# Side-chain swaps in a minibinder against a DP-EP family protein

The target is a DP-EP family protein from Chromatiales.

Target sequence: MPFCDAASPIELRVTLDKNKQAQFSYAQSGTFCDGNVELTENTTITYQLVPHKKSPKGLRITGAGFTNAFDGHIEQVTVSSDGQSIQLENNIENSGVSKYQFIFASDENDLLLVSPDPQVVNKGDDPE

Starting binder sequence: SRMEKVTEELKELRDIFASIFKDMMKEKGAKYAGAFFRKEDKYGDPWHVRQVIRERKDGSYDVDFVATAKGNVIRFIN

Predicted starting complex, target first:
Amino acid sequence: MPFCDAASPIELRVTLDKNKQAQFSYAQSGTFCDGNVELTENTTITYQLVPHKKSPKGLRITGAGFTNAFDGHIEQVTVSSDGQSIQLENNIENSGVSKYQFIFASDENDLLLVSPDPQVVNKGDDPE
Amino acid sequence: SRMEKVTEELKELRDIFASIFKDMMKEKGAKYAGAFFRKEDKYGDPWHVRQVIRERKDGSYDVDFVATAKGNVIRFIN
Repeated sequence: MPFCDAASPIELRVTLDKNKQAQFSYAQSGTFCDGNVELTENTTITYQLVPHKKSPKGLRITGAGFTNAFDGHIEQVTVSSDGQSIQLENNIENSGVSKYQFIFASDENDLLLVSPDPQVVNKGDDPE
Repeated sequence: SRMEKVTEELKELRDIFASIFKDMMKEKGAKYAGAFFRKEDKYGDPWHVRQVIRERKDGSYDVDFVATAKGNVIRFIN
């Protein structure tokens, strides 16, 4: 499954399977991608929730978490007022990988669902 | 007071997210996690939250939680 294109919004779908476990998928223009992006320039990456009848009711993005905090790659995280999109402002000054998980809430469970571990691979400028 | 109720709501939020990110840190073998999120309080006012969690050498955790709204800053540090 290919990387997502950072230049366009990434569609994020969250559904519950028969065991009530969350399943996550990413797509752009009807083509599946793995939720990961590769950057060669400063970019704001947008993930947008898409509706699905198997999604938790009232599903919304609450935020994101990062296990390599203070690397400086993700400068800001912005969740839309309706909780249906999240933007990550990325700085490519240093090469590296930023791994993150999205955090969700729903009407049935005001606790949080957590996405798998998508990542930003920050290629940086050419070495030199 | 209204601010006391908001402060308690944000403290509960801090504890919930700290638990989630401690679990994630254990799964990934990470010593740090940072979290960025937006939360409306019970009165509909938006807060931007930044939380940083760091594992200490003794296995306990430092949790630094900052919530900012227009004209207000609430911070919890353990």

All structures and binding effects described here are predicted by computation, not measured.

## Trial 1: Phe36→Ser

Phe36→Ser, in the binder's first strand, is predicted to be strongly deleterious. Phe36 pairs its backbone with target Ala64 and rests its ring against target Phe66 and Val77. With serine, no reliable complex emerges, suggesting that backbone pairing needs this hydrophobic support. The starting design is kept.

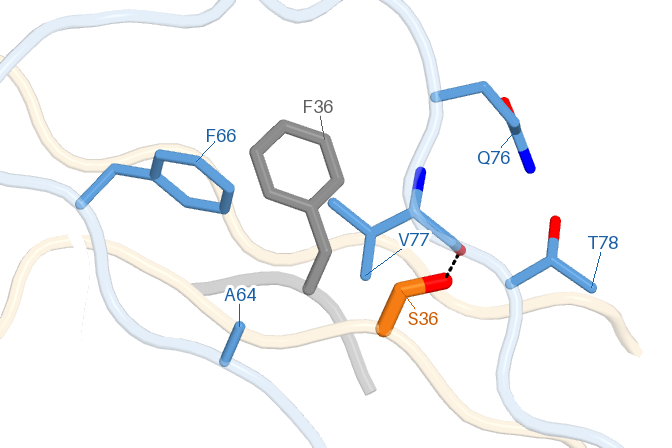
Phe36→Ser, with the old side chain in gray, the new one in orange, and target residues including Ala64, Phe66 and Val77 in blue. In every panel, a dashed line is a polar contact in that particular model; some don't hold up in repeat predictions, and the text doesn't count them.

## Trial 2: Gly34→Lys

Gly34→Lys, in the same strand, is predicted to be strongly beneficial. Glycine offers only backbone pairing with target Phe66. Lysine retains this, adding a salt bridge to target Glu75 and a hydrogen bond to the backbone of target Ile74, while binder Phe36 gains contact with that glutamate. The long, positive side chain plausibly secures the paired strands. This becomes the best design so far.

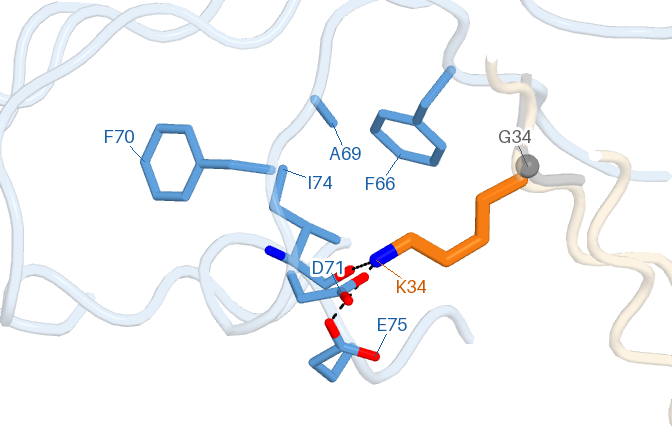
Gly34→Lys beside target Phe66, Ile74 and Glu75.

## Trial 3: Phe21→Leu + Ala35→Leu

The combination Phe21→Leu + Ala35→Leu is predicted to be deleterious. In the binder's first helix, Leu21 loses the ring's contacts with target Gly65 and Ile103, while Leu35, like the alanine it replaces in the first strand, only grazes the target. Binder Lys34 also loses its links to target Ile74 and Glu75. Either swap could be responsible, and the pair is dropped.

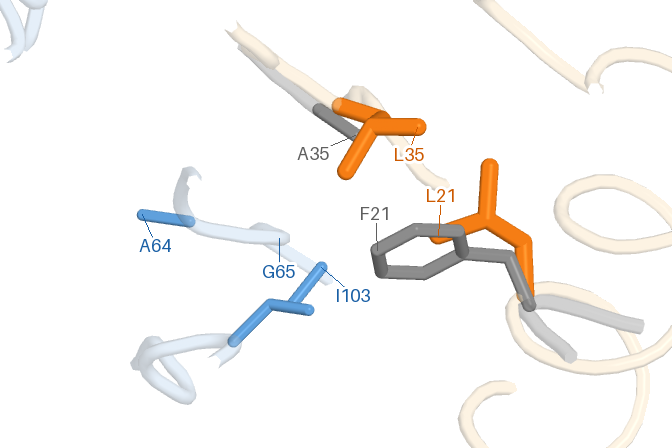
Phe21→Leu + Ala35→Leu with target Ala64, Gly65 and Ile103.

## Trial 4: Ala33→Phe + Lys34→Tyr

Together, Ala33→Phe + Lys34→Tyr are predicted to be neutral. In the binder's first strand, Phe33 lies against target Gly65, Phe66 and Thr67, where alanine makes little contact. Binder Tyr34 preserves backbone pairing but gives up lysine's bonds to target Ile74 and Glu75. Added packing may offset the lost polar interactions. Neither swap is carried forward.

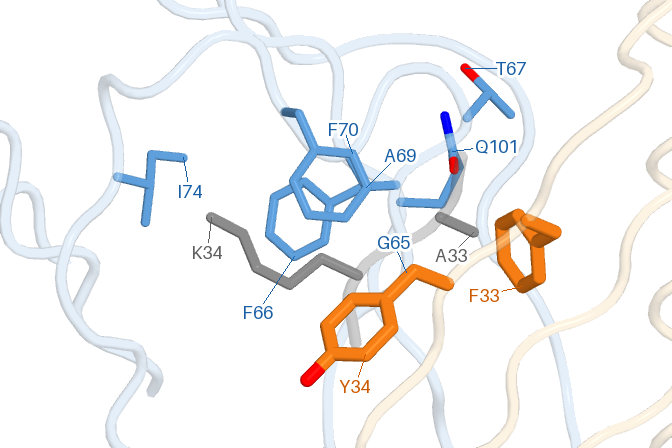
Ala33→Phe + Lys34→Tyr near target Gly65, Phe66, Thr67 and Ile74.

## Trial 5: Phe36→Tyr

The predicted effect of Phe36→Tyr is deleterious. Tyrosine still pairs with target Ala64 and contacts target Phe66 and Val77, but no longer meets target Glu75. Binder Lys34 loses its bonds to target Ile74 and Glu75 as well, so the added hydroxyl may disturb the neighboring polar network. The binder keeps Phe36.

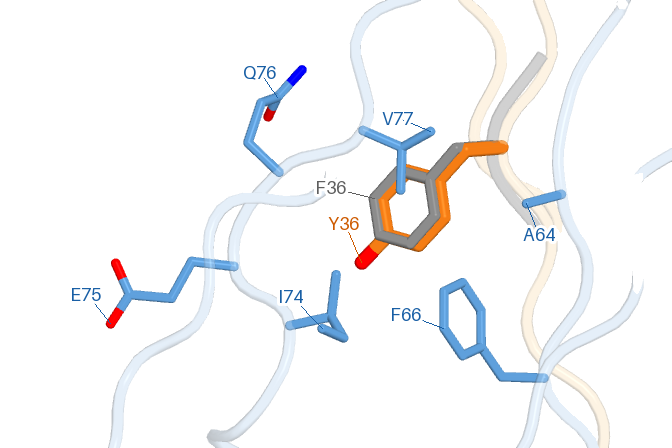
Phe36→Tyr among target Ala64, Phe66, Glu75 and Val77.

## Trial 6: Ala30→Ser

Ala30→Ser, in the loop preceding the binder's first strand, is predicted to be strongly deleterious. Alanine sits against target Thr67, whereas the serine variant cannot be placed on the target with confidence. This close contact may suit a methyl group better than a hydroxyl that needs a hydrogen-bond partner. Alanine stays.

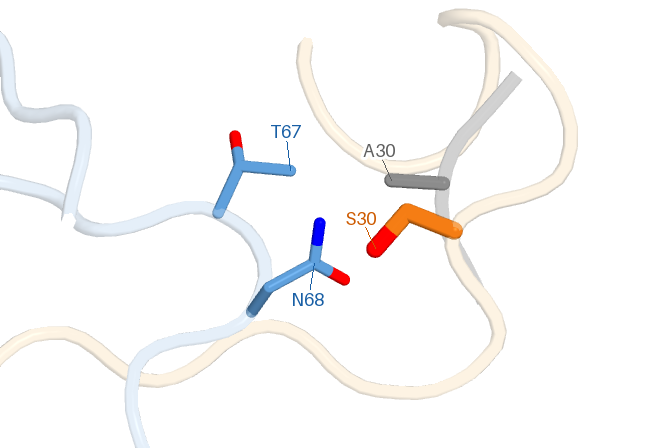
Ala30→Ser next to target Thr67 and Asn68.

## Trial 7: Tyr32→Ser

Tyr32→Ser, early in the binder's first strand, is predicted to be beneficial. In the best design so far, tyrosine only brushes the target. Serine pairs its backbone with target Asn68, hydrogen-bonds to the backbone of target Ala69 and contacts target Phe70, as binder Val52 now does too. Binder Lys34 also settles against target Phe66 and Ala69. The smaller residue probably lets the strand approach this target loop more closely. The swap is carried forward.

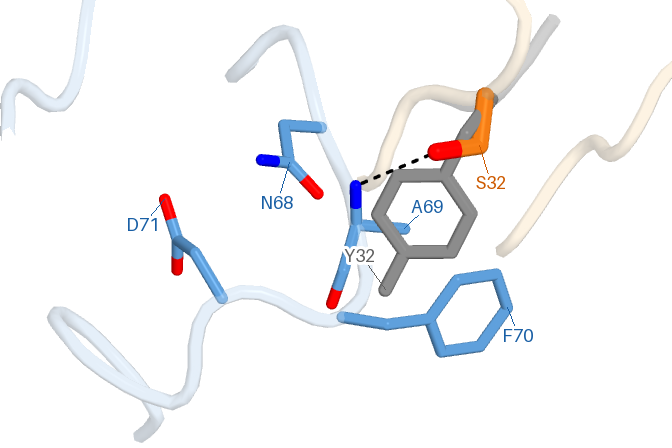
Tyr32→Ser alongside target Asn68, Ala69, Phe70 and Asp71.

## Trial 8: Ala33→Trp

For Ala33→Trp, the prediction is strongly deleterious. Binder Ala33 lightly touches the target from Phe66 to Ala69, and tryptophan leaves no dependable binding mode. Crowding is possible, although phenylalanine is tolerated here between different neighbors in trial 4. The swap is discarded.

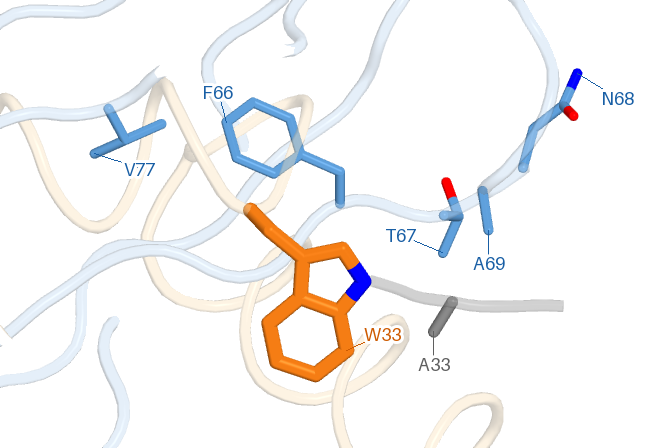
Ala33→Trp overlaid on the earlier design's pose, with target Phe66, Thr67, Asn68 and Ala69.

## Trial 9: Lys28→Arg

Lys28→Arg, in the binder's first helix, is predicted to be neutral. Both residues contact target Thr67 and form a salt bridge with target Asp117. Arginine adds hydrogen bonds to target Thr67 and the backbone of target Lys99, but these may merely replace bonds to water. The best design so far is unchanged.

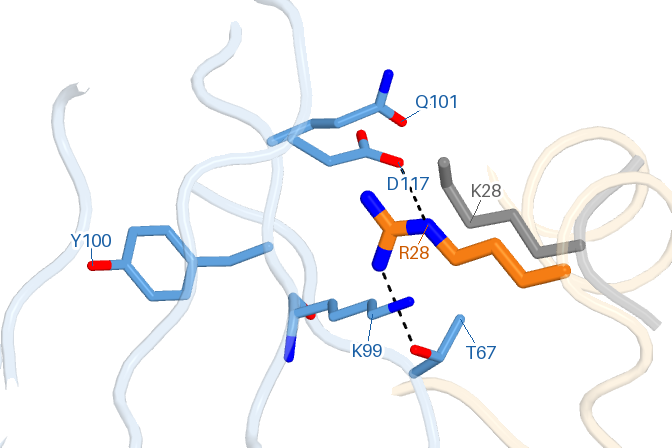
Lys28→Arg with target Thr67, Lys99 and Asp117.

## Trial 10: Phe21→Leu + Lys28→Asn

The helix swaps Phe21→Leu + Lys28→Asn are jointly predicted to be beneficial. Binder Leu21 loses contact with target Ile103 and only skims target Gly65. Binder Asn28 stays against target Thr67 without the salt bridge to target Asp117. Meanwhile, binder Met24 gains contact with target Gly65 and Phe66. The helix may sit more comfortably, but the contacts do not clearly explain the gain, and neither swap can be credited alone. Both are carried forward.

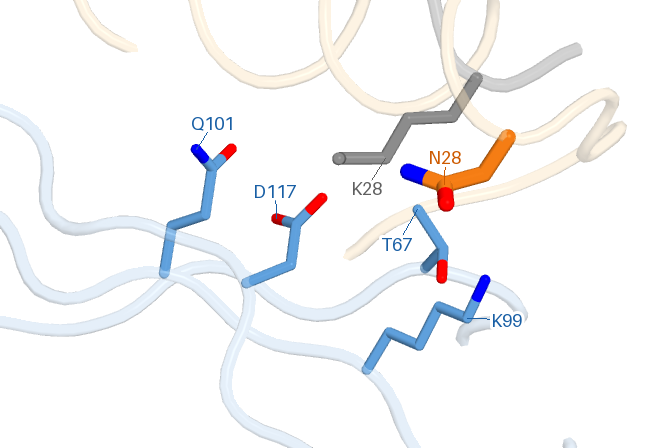
Lys28→Asn near target Thr67, Gln101 and Asp117.

## Trial 11: Lys34→Phe + Arg38→Asn

Lys34→Phe + Arg38→Asn is predicted to be strongly deleterious. Both first-strand positions keep their backbone pairing. However, binder Phe34 lacks lysine's salt bridge to target Glu75 and its hydrogen bonds to target Ala69 and Ile74, while the shorter binder Asn38 no longer reaches target Val79 and Ser81. Binder Phe36 and Arg50 lose contacts too. Backbone pairing alone appears unable to make up for these losses, and the pair is dropped.

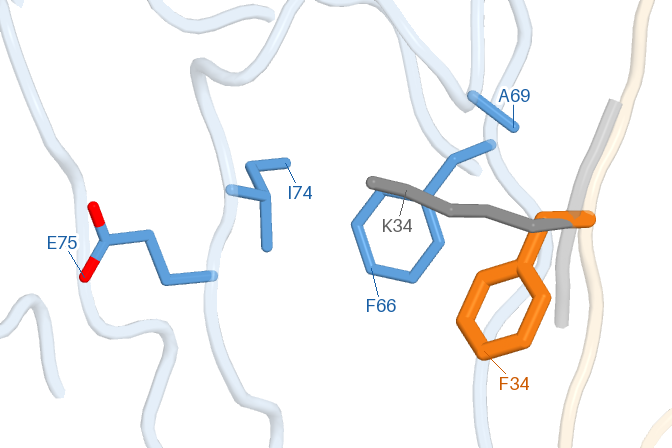
Lys34→Phe beside target Phe66, Ala69, Ile74 and Glu75.

## Trial 12: Phe37→Gln

A strongly deleterious effect is predicted for Phe37→Gln. This first-strand phenylalanine has only marginal contact with target Thr62 and Gly63, yet the variant yields no reliable complex. Interface contacts do not explain this; the ring may instead support the binder's own fold. Phenylalanine is retained.

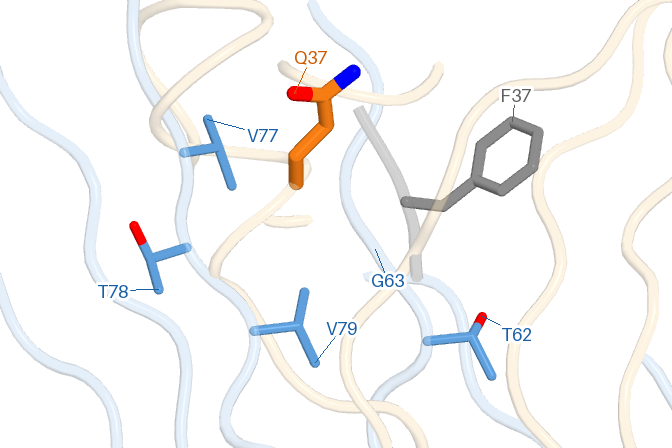
Phe37→Gln superimposed on the earlier design's pose, near target Thr62, Gly63 and Val79.

## Trial 13: Lys34→Asp

Lys34→Asp is predicted to be strongly deleterious. Aspartate keeps the backbone pairing with target Phe66 but loses lysine's other polar bonds, and binder Phe36 and Arg50 both disengage from target Glu75. Placing a negative charge beside that glutamate probably turns attraction into repulsion. Lysine remains.

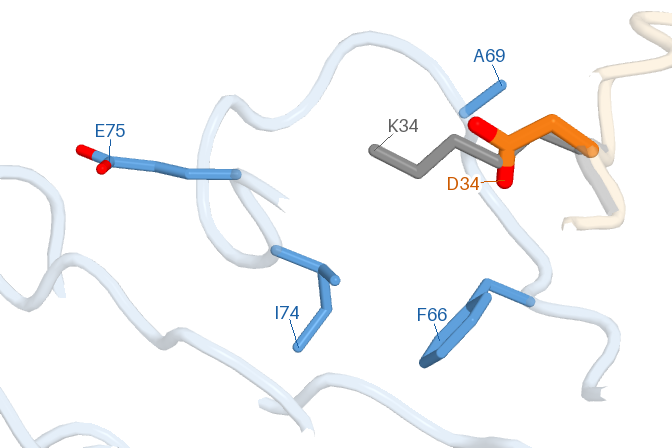
Lys34→Asp with target Phe66, Ala69, Ile74 and Glu75.

## Trial 14: Asp23→Asn

The prediction for Asp23→Asn is neutral. Neither residue makes lasting contact with the target from this site in the binder's first helix, which may be why removing the charge matters little. The swap is not adopted.

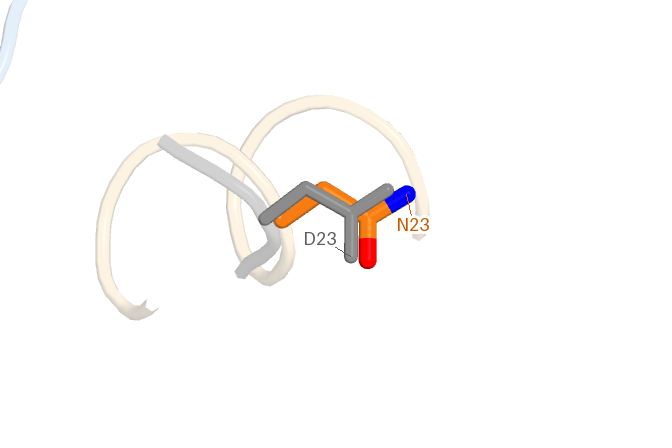
Asp23→Asn, with no target residue near enough to be shown.

## Trial 15: Ala33→Gln

Ala33→Gln is predicted to be strongly deleterious. Alanine makes only glancing contact with target residues Phe66 to Ala69, but glutamine leaves the bound arrangement uncertain. Taken with trial 8, this suggests little room for a longer side chain once binder Ser32 is present, although the contacts do not establish the cause. Alanine is kept.

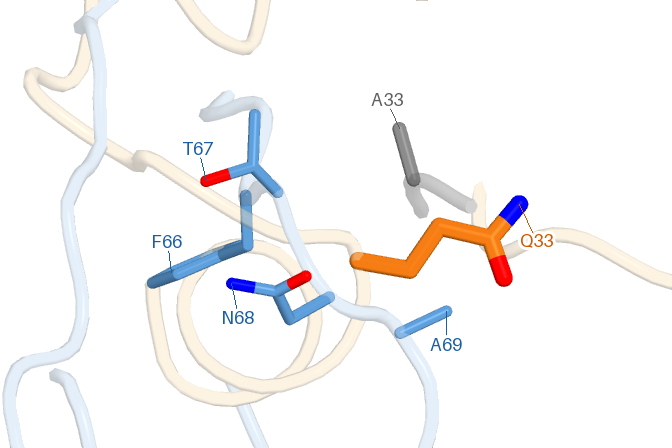
Ala33→Gln laid over the earlier design's pose, beside target Phe66, Thr67, Asn68 and Ala69.

## Trial 16: Thr7→Val

Thr7→Val, in the binder's first helix, is predicted to be neutral. The two side chains are similar in shape, and neither engages the target consistently. The best design so far stands.

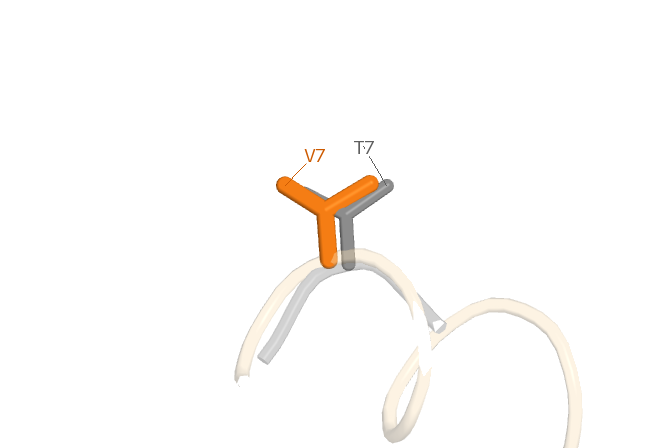
Thr7→Val, with no target residue close enough to draw.

## Final design and the target's preferences

The overall best design carries Phe21→Leu + Lys28→Asn + Tyr32→Ser + Gly34→Lys. Together these swaps are predicted to be strongly beneficial relative to the start, and the interface is modelled with confidence.

Final binder sequence: SRMEKVTEELKELRDIFASILKDMMKENGAKSAKAFFRKEDKYGDPWHVRQVIRERKDGSYDVDFVATAKGNVIRFIN

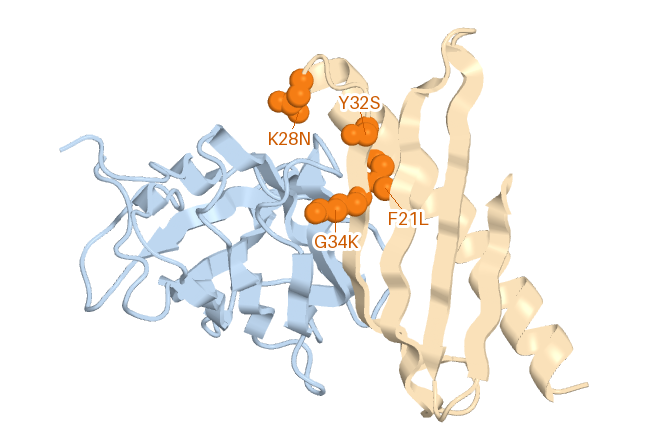
The final complex, with the target in pale blue, the binder in pale orange and side chains that differ from the start as orange spheres.

The predictions favor a binder strand whose positions 32, 34, 36 and 38 pair with the backbone of target Asn68, Phe66, Ala64 and Thr62, respectively. Along it, they prefer a small serine at 32, a positive lysine at 34 facing target Glu75, and phenylalanine at 36 against target Phe66 and Val77. Binder Arg38 reaches target Val79 and Ser81, though its contribution is not isolated. From the binder's second strand, Arg50 also engages target Glu75, while Val52 and Arg54 meet target Phe70.

The predictions further favor keeping alanine at binder positions 30 and 33 and phenylalanine at 37, despite their modest contacts. In the binder's helix, Met24 supplies hydrophobic packing, and Leu21 and Asn28 are favored as a pair. The changes they disfavor include a negative charge at binder position 34, serine or tyrosine at 36, the polar replacements tried at 30 and 37, and long side chains at 33 alongside Ser32.